# Fitting a minibinder to a mixed polar and hydrophobic sheet

A surface that mixes oily side chains with charged ones poses an awkward chemical problem. A binder gains by shielding the oily groups from water, but pays for any polar group that it covers without supplying a partner. The site here, on a DUF4367 domain-containing protein from Thalassobacillus, was such a surface, built largely from strands and loops.

Target sequence: MKKLITITAIMYFILAGCSPQKMHTYDTSNVGEAVDSLSFDPQVPTEIPFEPSDIQVDTPEIGQGKMLAIQYTSEGNESFLFRAINENENALDFTTEDIEISESQQGRYGKNGDLKTLRWENDEVNYEVFANDDMSKNQLLEIARNTEPLE

The starting design was an 88-residue minibinder: NISNMEVEIKKGKFKIVVIARGKFVMLFYKNFGGDAYVYFGVVAADDQREGILEALKELLKRLKEEESSEEIEEAIEFVEELIEELEQ

Structure prediction before any mutation:
């Protein structure tokens, strides 16, 4: 009786682990090199909601060391663009609703056609995630929840 | 077909930088002559040319919503010319 209950509890733990959005670590060395070149110290995604097949890291010259952009792509159709900006910027803002990212982090969410966007601010850095139809609102929230300093 | 591209387009004191990464097109706009504007459009499109056109049309819409000035009118003309060239 007690051993069967223990096996059941372990099985429920495994199933509960499969219910949340699965997150994947990846090689952050190129992201780390880009961050080191910036004039500020942004947080970055350290886990993402798919296995990446390609990661493109940009520090655009027009950003003058105050802008980081990272595109993550799966072998499927999942793709998102992460941005960190340490500057006031006149950007198109499609966000329409306040949203709780975590107990300590508020953000804004919106859509423009098929483009989903999530924006938040932390320690004077503006963060954005852009994704198309192949990604869900919850996946964007999980990206933001797993955005943290590189160690 | 899918390419990583960065293109800089200059006219007088204005600069547009287009950065394409797979399905995403980022567009930046800057005026060299003072307090520079940094605008961006981020669009998702299967065809990068159509993505660039959509981003330019969003920039144009935003410029037309700004308070009129000689600089804004020059920027509008510049962006309209780029759109026209790409639609040919």
């Amino acid at each position: 009786m007690k051993k069967l209950i223990t096996i059941t509890a372990i099985m429920y733990f495994i199933l509960a682990g499969c219910s949340p959005q699965k997150m994947h670590t990846y090689d952050t060395s190129n992201v780390g090199e880009a961050v080191d070149s910036l004039s500020f110290d942004p947080q970055v995604p350290t886990e993402i909601p798919f296995e990446p097949s390609d990661i493109q890291v940009d520090t655009p010259e027009i950003g003058q060391g105050k802008m980081l952009a990272i595109q993550y792509t799966s072998e499927g159709n999942e793709s998102f663009l992460f941005r960190a900006i340490n500057e006031n910027e006149n950007a198109l803002d499609f966000t329409t609703e306040d949203i709780e990212i975590s107990e300590s982090q508020q953000g804004r969410y919106g859509k423009n056609g098929d483009l989903k966007t999530l924006r938040w601010e932390n320690d004077e850095v503006n963060y954005e995630v852009f994704a198309n139809d192949d990604m869900s609102k919850n996946q964007l929230l999980e990206i933001a929840r797993n955005t943290e300093p590189l160690e | 077909n899918i390419s990583n591209m960065e293109v800089e387009i200059k006219k007088g004191k204005f600069k547009i930088v287009v950065i394409a990464r797979g399905k995403f097109v980022m567009l930046f706009y800057k005026n060299f002559g003072g307090d520079a504007y940094v605008y961006f459009g981020v669009v998702a499109a299967d065809d990068q040319r159509e993505g660039i056109l959509e981003a330019l049309k969003e920039l144009l819409k935003r410029l037309k919503e700004e308070e009129s000035s000689e600089e804004i009118e020059e920027a509008i003309e510049f962006v309209e010319e780029l759109i026209e060239e790409l639609e040919q």

All structures and binding effects described here came from computation, and none from measurement. A script chose the swaps, and each candidate was built on and compared with the incumbent, the best design up to that point.

## The sheet face along strands 2 and 3

The first candidate swapped F to K at position 24, on the binder's third strand. The phenylalanine had nestled among target residues Q71, S79, F80, L81, L115 and F130. In this variant, predicted recognition of the target was poorer, and the starting design stayed. No reliable bound arrangement emerged, but a flexible, charged lysine was probably ill suited to a largely hydrophobic spot that a ring had filled.

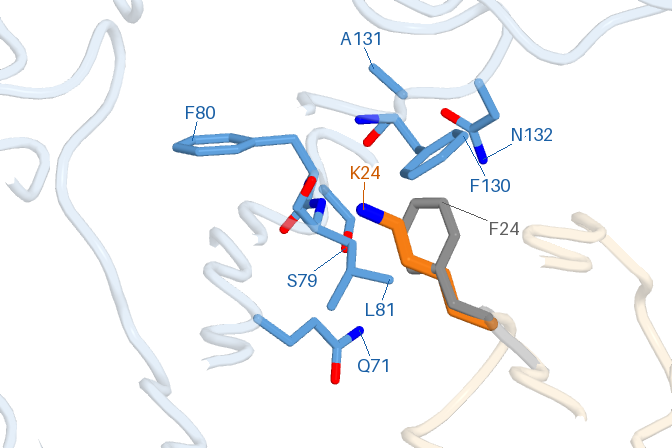
F to K at position 24, laid onto the earlier design's pose, with the old side chain in gray, the new one in orange, and target residues including Q71, L81 and F130 in blue. Throughout, dashed lines are the polar contacts of just the one model drawn; only those that persist from model to model count as bonds in the text.

Next came R to E at position 21, on the second strand, where arginine had formed a salt bridge with target D58 and a backbone hydrogen bond to target Q71. When introduced into this binder, the swap was predicted to impair binding, and it was dropped. The complex could not be modelled with confidence. Reversing the charge likely turned an attraction to target D58 into a repulsion.

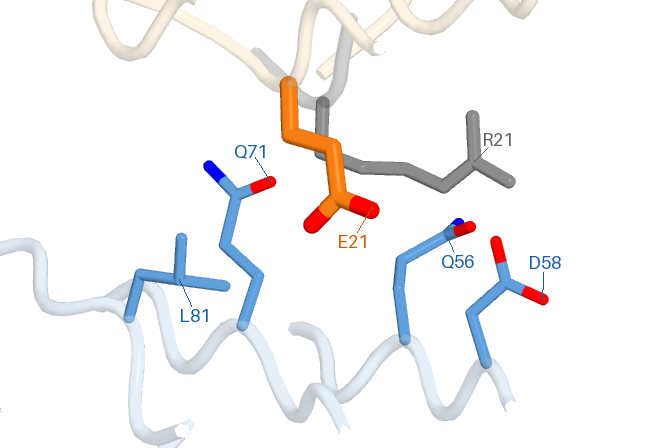
R to E at position 21, with target Q56, D58, Q71 and L81.

The swap of K to P at position 30 replaced a third-strand lysine that had rested against target I62. The computed call was that binding went down, so the lysine stayed. There was no dependable pose to inspect. Proline lacks a backbone NH and restricts the chain's angles, so it may have distorted the strand as well as removing a contact.

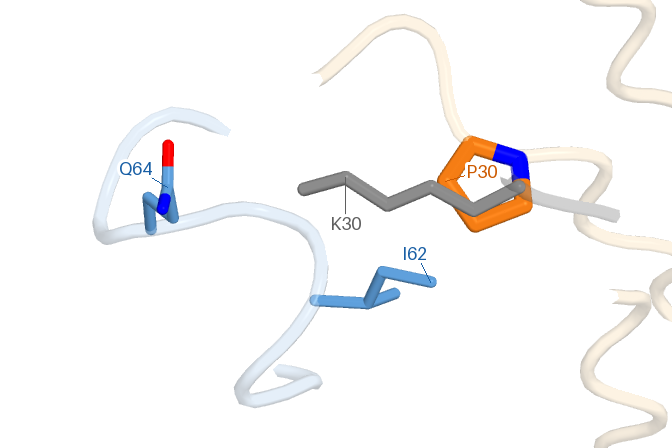
K to P at position 30, with target I62 and Q64.

## The helix and the neighboring sheet

On the binder's first helix, a candidate swapped R to E at position 62. The arginine had only grazed target L92. This swap appeared to improve binding in the prediction, and the candidate became the incumbent. The glutamate made fuller contact with target L92, presumably through its methylene groups. A better fit of the shorter side chain was one plausible reason, although the change in charge could also have mattered.

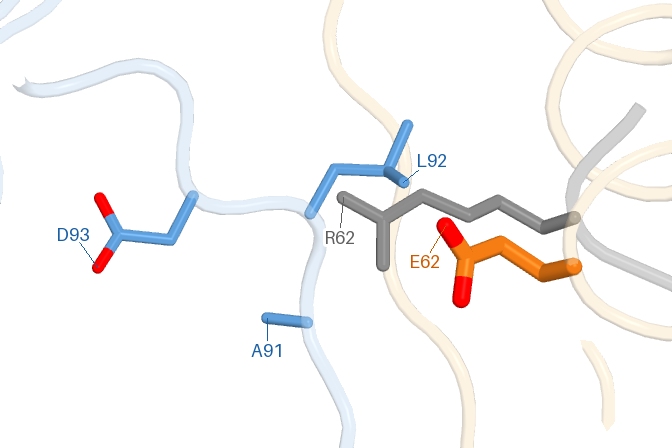
R to E at position 62, with target A91, L92 and D93.

K to P at position 30 was then tried on the new incumbent, in which the lysine both touched target I62 and hydrogen-bonded to target Q64. Had this swap gone ahead, the incumbent would have been by far the better predicted binder, so it was set aside. Again no trustworthy pose emerged. Losses in two backgrounds suggested a need for the lysine's contacts, a regular strand, or both.

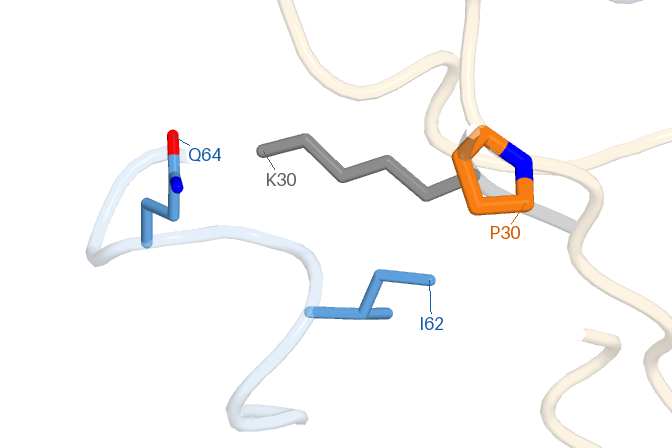
K to P at position 30, shown beside target I62 and Q64.

The next candidate paired N to H at position 4 with V to H at position 42. The asparagine, on the first strand, had brushed target Q56, while the valine, on the fourth, had sat against target L81 and F130. In this variant, predicted recognition was far poorer, and neither swap was kept. The binder could not be placed reliably. A polar ring facing two hydrophobic residues was the likelier culprit, but the swaps were not tested separately.

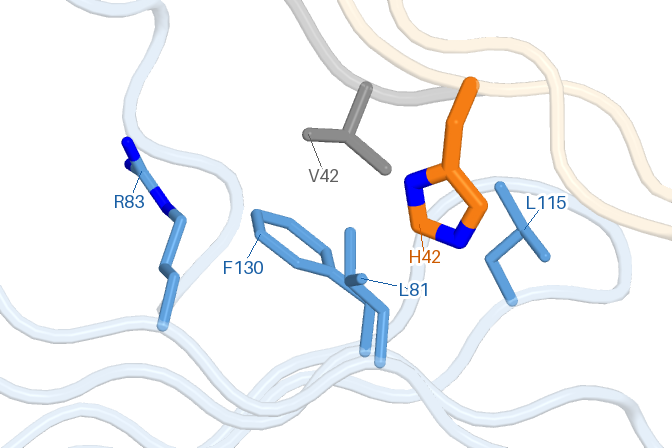
V to H at position 42, with target L81, R83, L115 and F130.

R to Q at position 21 put a neutral amide in place of the arginine that paired with target D58 and made a backbone hydrogen bond to target Q71. Once introduced, it impaired computed binding and was discarded. No convincing pose was available. Since glutamine and glutamate both fell short, repulsion alone seemed an insufficient explanation, and the salt bridge itself was probably valuable.

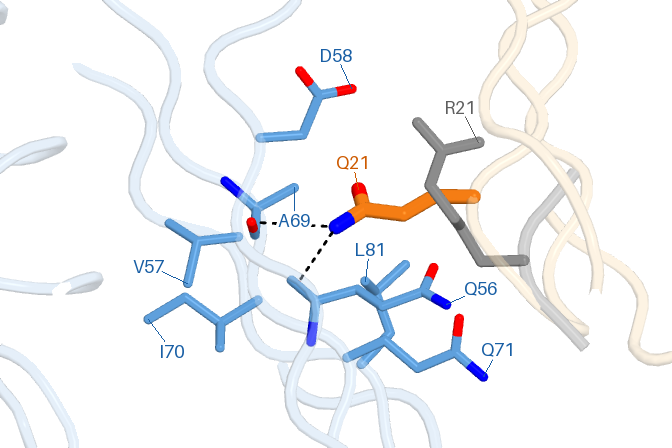
R to Q at position 21, with target residues including Q56, D58 and Q71.

In the middle of the third strand came M to Q at position 26. The methionine had lain against target A69 and L81. Here the call was that predicted binding rose sharply, and the candidate took over as incumbent. The glutamine kept the contact with target L81 and lost the one with A69, which did not explain the gain. An amide may have better suited a spot near the charged target residues D58 and R83.

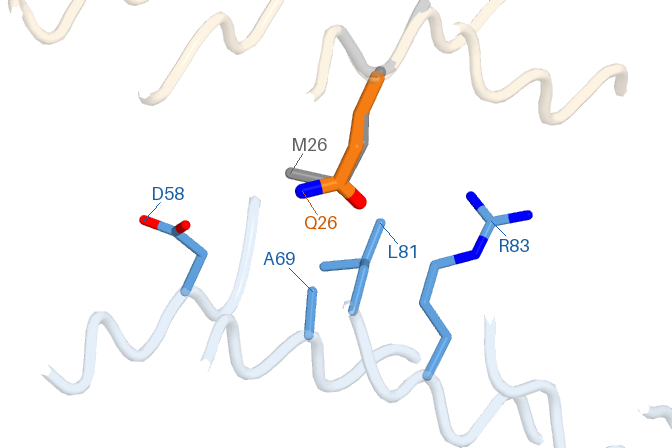
M to Q at position 26, with target D58, A69, L81 and R83.

Another candidate combined F to L at position 24 with A to Q at position 44. The ring had touched target Q71, S79, F80, L115, F130 and A131, and the alanine had touched target L115. The pair appeared to impair modelled binding severely and was rejected. Leucine reached only target Q71, and glutamine just skimmed target N132. Binder F40 also traded target I85 and E89 for F130. Losing the ring's broad contact was a likely cause, though the second swap could have contributed.

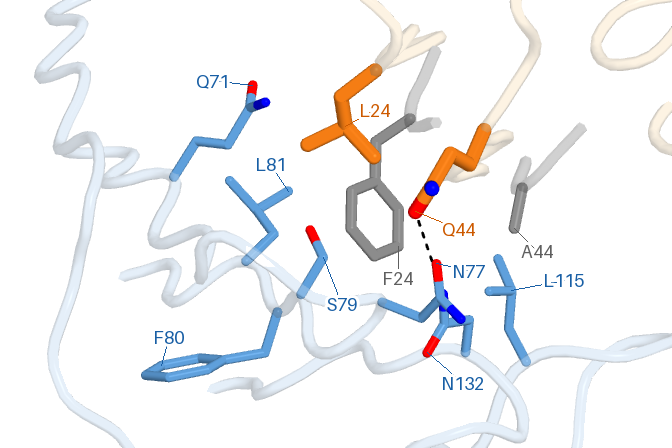
F to L at position 24 and A to Q at position 44, with target residues including Q71, L115 and N132.

Back on the helix, K to E at position 61 changed a residue with no consistent target contact. Had it been adopted, the incumbent would have been the better predicted binder, so the lysine remained. The glutamate likewise found no steady partner, while binder R21 gained a packing contact with target D58. These contacts did not account for the decline.

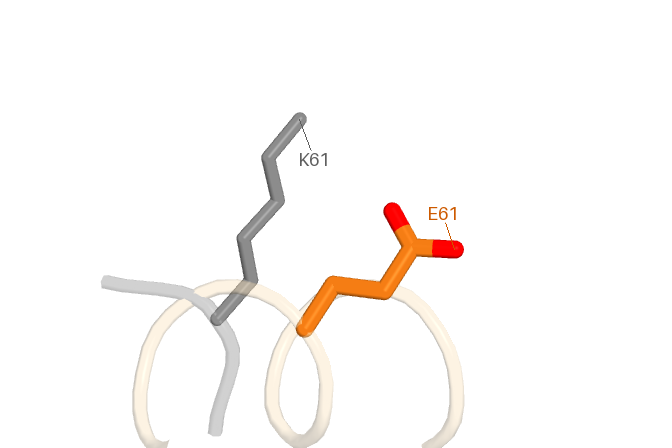
K to E at position 61, with no target residue near enough to be drawn.

## Strand 4 and the hydrophobic patch

Two fourth-strand swaps came together, Y to S at position 37 and V to Y at position 42. The original tyrosine had leaned on target N90, and the valine on target L81 and F130. Predicted recognition was much poorer in this variant, and the incumbent held. The serine made no lasting contact, while the new tyrosine touched target L81, L115 and F130. Crowding at position 42, the lost contact at position 37, or both could have outweighed that added reach.

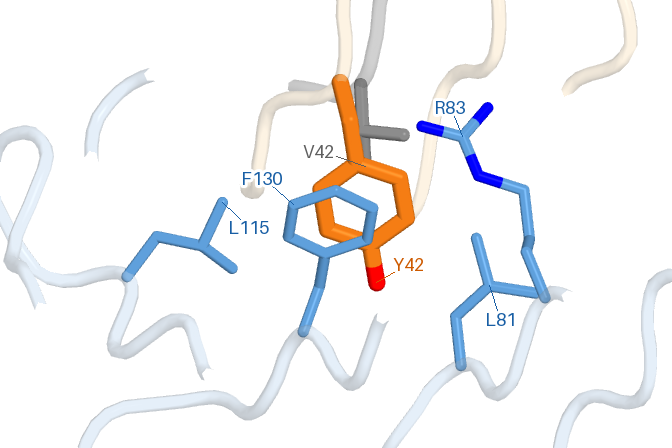
V to Y at position 42, with target L81, R83, L115 and F130.

V to T at position 42 kept the shape of the side chain facing target L81 and F130 but exchanged a methyl for a hydroxyl. In this binder, the swap was predicted to impair binding greatly, and it was not retained. Threonine still touched target F130 and hydrogen-bonded to R83, but lost L81. The pose shifted, and among other changes binder Q26 and Y39 engaged target R83 while binder F28 left target P60. The new polar bonds apparently could not repay the disturbed hydrophobic fit.

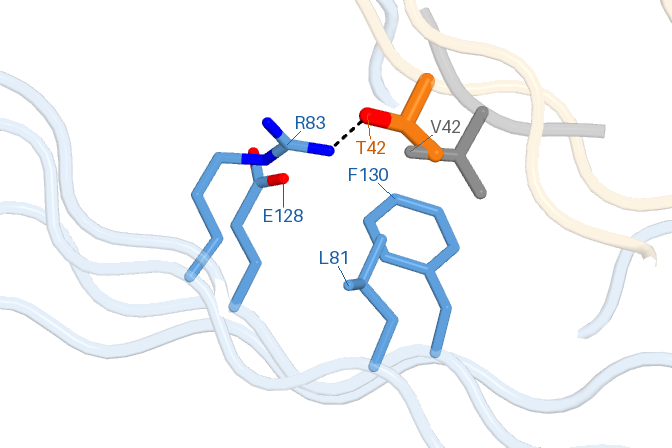
V to T at position 42, with target L81, R83, E128 and F130.

A to N at position 44 enlarged the small residue beside target L115. The call was that predicted binding stayed about flat, and the incumbent kept its place. Asparagine made only glancing contact with target L115 and N132, suggesting that this position lay at the rim and contributed little.

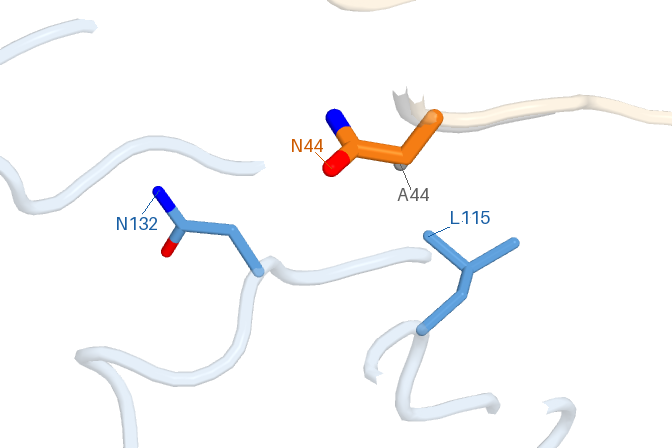
A to N at position 44, with target L115 and N132.

## The salt bridge on strand 2

R to P at position 21 replaced an arginine that now lay against target Q56, in addition to its salt bridge with target D58 and backbone bond to target Q71. The swap appeared to weaken predicted binding drastically and was dropped. The backbone bond survived, and binder K23 added another to target Q71, but the salt bridge was gone and binder F40 lost target I85. All three replacements at this position had removed the positive charge, the likely common cause, and proline may also have strained the strand.

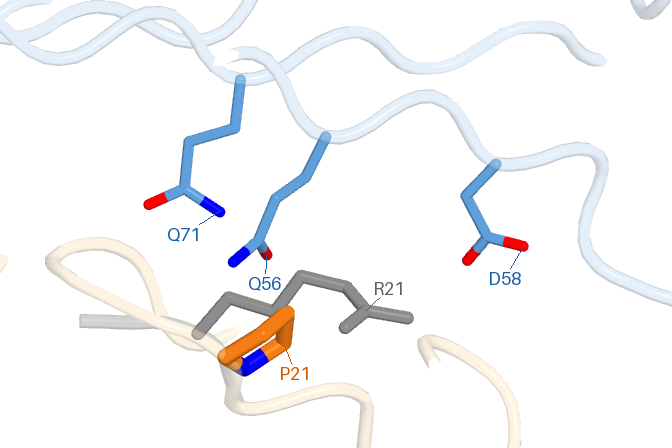
R to P at position 21, with target Q56, D58 and Q71.

## Strand 4 around target R83

One candidate joined G to P at position 34 with F to Y at position 40. The glycine, in a loop, had no regular target contact. The phenylalanine had touched target M67, I85 and E89 and shared a backbone-to-backbone hydrogen bond with target N90. With these swaps in place, the incumbent was far outperformed in predicted binding, and both were carried forward.

Tyrosine kept the ring's contacts, added packing and a hydrogen bond with target E87, and made a backbone hydrogen bond to target R83 in place of the one with N90. Binder K30 gained a bond to the backbone of target I62, and binder V38 met target E89. The hydroxyl plausibly supplied a polar partner without sacrificing the ring. However, the proline, still without a steady contact, may have stiffened its loop, so neither swap could take sole credit.

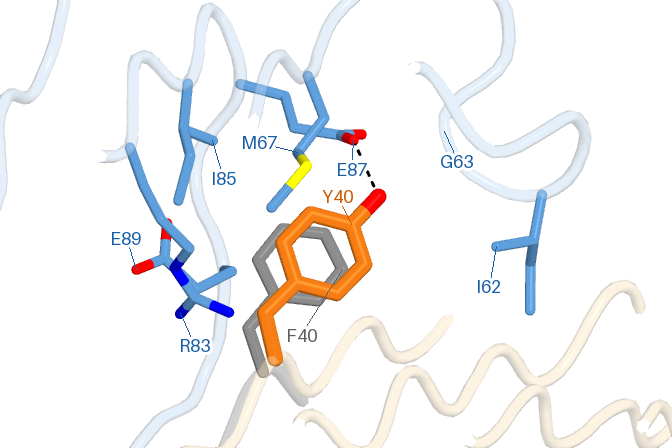
F to Y at position 40, with target residues including M67, R83, I85 and E87.

Y to Q at position 40 was then paired with E to D at position 58. The tyrosine had spanned target M67, I85, E87 and E89, while the helix glutamate had touched target L92 and hydrogen-bonded to target N112. In this variant, computed recognition was far poorer, and both swaps were discarded. Glutamine bonded to target R83 and, backbone to backbone, to N90, but packed only against E89. Aspartate kept target L92 and lost N112. The missing ring and the shorter acid could each have played a part.

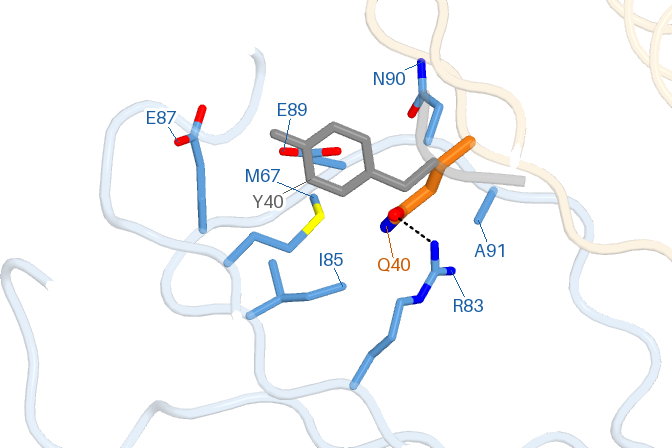
Y to Q at position 40, with target residues including M67, R83, E89 and N90.

V to S at position 42 placed a smaller, polar residue where valine had met target L81 and F130. When introduced, it was predicted to impair binding heavily, so valine stayed. Serine held only target F130. Binder Y39 and Y40 picked up target L92, but binder Q26 lost a hydrogen bond to target R83, and binder K30 lost its bond to the backbone of target I62 and a salt bridge with target E87. As with threonine, poorer hydrophobic contact seemed to unsettle distant parts of the interface.

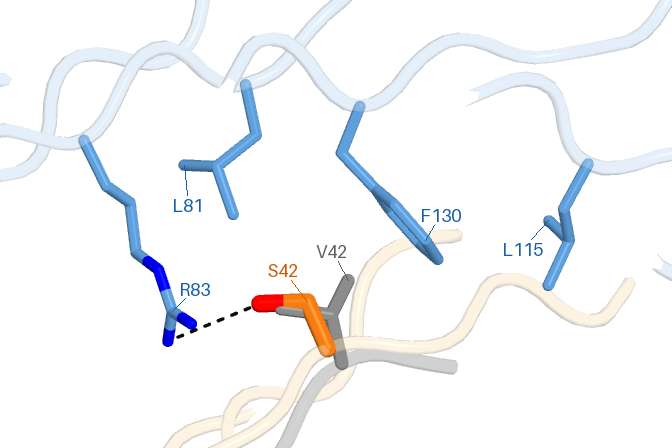
V to S at position 42, with target L81, R83, L115 and F130.

Y to D at position 40 exchanged the ring that covered target M67, I85, E87 and E89 for a short acid. The computed call was that binding fell, and the incumbent stood. Aspartate formed a salt bridge with target R83 but sat close to the like charge of target E128. The ring's contacts vanished, and binder F28 lost target P60. One new ion pair was probably too little compensation.

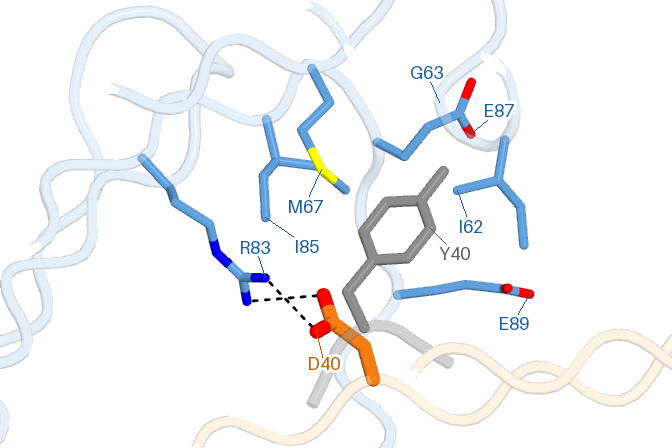
Y to D at position 40, with target residues including M67, R83, I85 and E87.

## The whole interface

The best design carried M to Q at position 26, G to P at position 34, F to Y at position 40 and R to E at position 62. It was predicted to bind far better than the start, and its interface was modelled with confidence.

Its sequence: NISNMEVEIKKGKFKIVVIARGKFVQLFYKNFGPDAYVYYGVVAADDQREGILEALKELLKELKEEESSEEIEEAIEFVEELIEELEQ

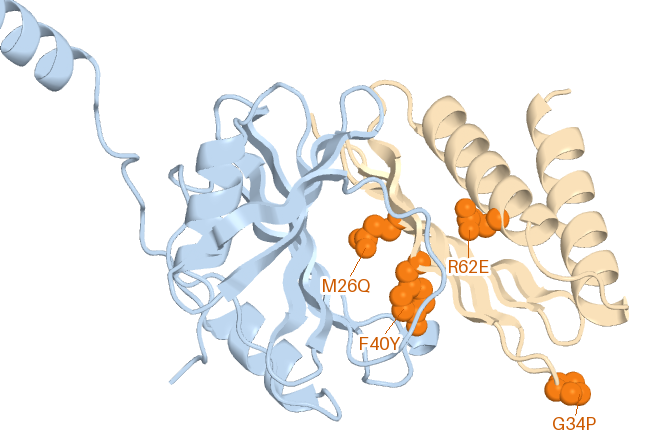
The whole final complex, with the target in pale blue, the binder in pale orange, and side chains that differ from the start as orange spheres.

The predictions favored a hydrophobic center, with an aromatic ring at binder position 24 and a compact, nonpolar valine at 42, both against target L81 and F130. Around that center they favored well-placed polar groups: arginine at binder position 21 for target D58, glutamine at 26 near target R83, and lysine at 30 reaching target I62, Q64 and E87. At binder position 40 they preferred tyrosine, gained together with proline at 34, which could both cover target M67 and I85 and hydrogen-bond to target E87. On the helix, glutamate was preferred over arginine at binder position 62, where it joined binder E58 against target L92. Binder position 44 accepted either alanine or asparagine.

The predictions disfavored proline at binder strand positions 21 and 30, loss of the positive charge at 21, a charge reversal at 61, loss of the rings at 24 or 40, and small polar residues at 42. Larger rings at 42 also fared poorly, though only alongside other swaps. On this target, a new hydrogen bond or salt bridge was not predicted to make up for lost hydrophobic packing at binder positions 40 and 42.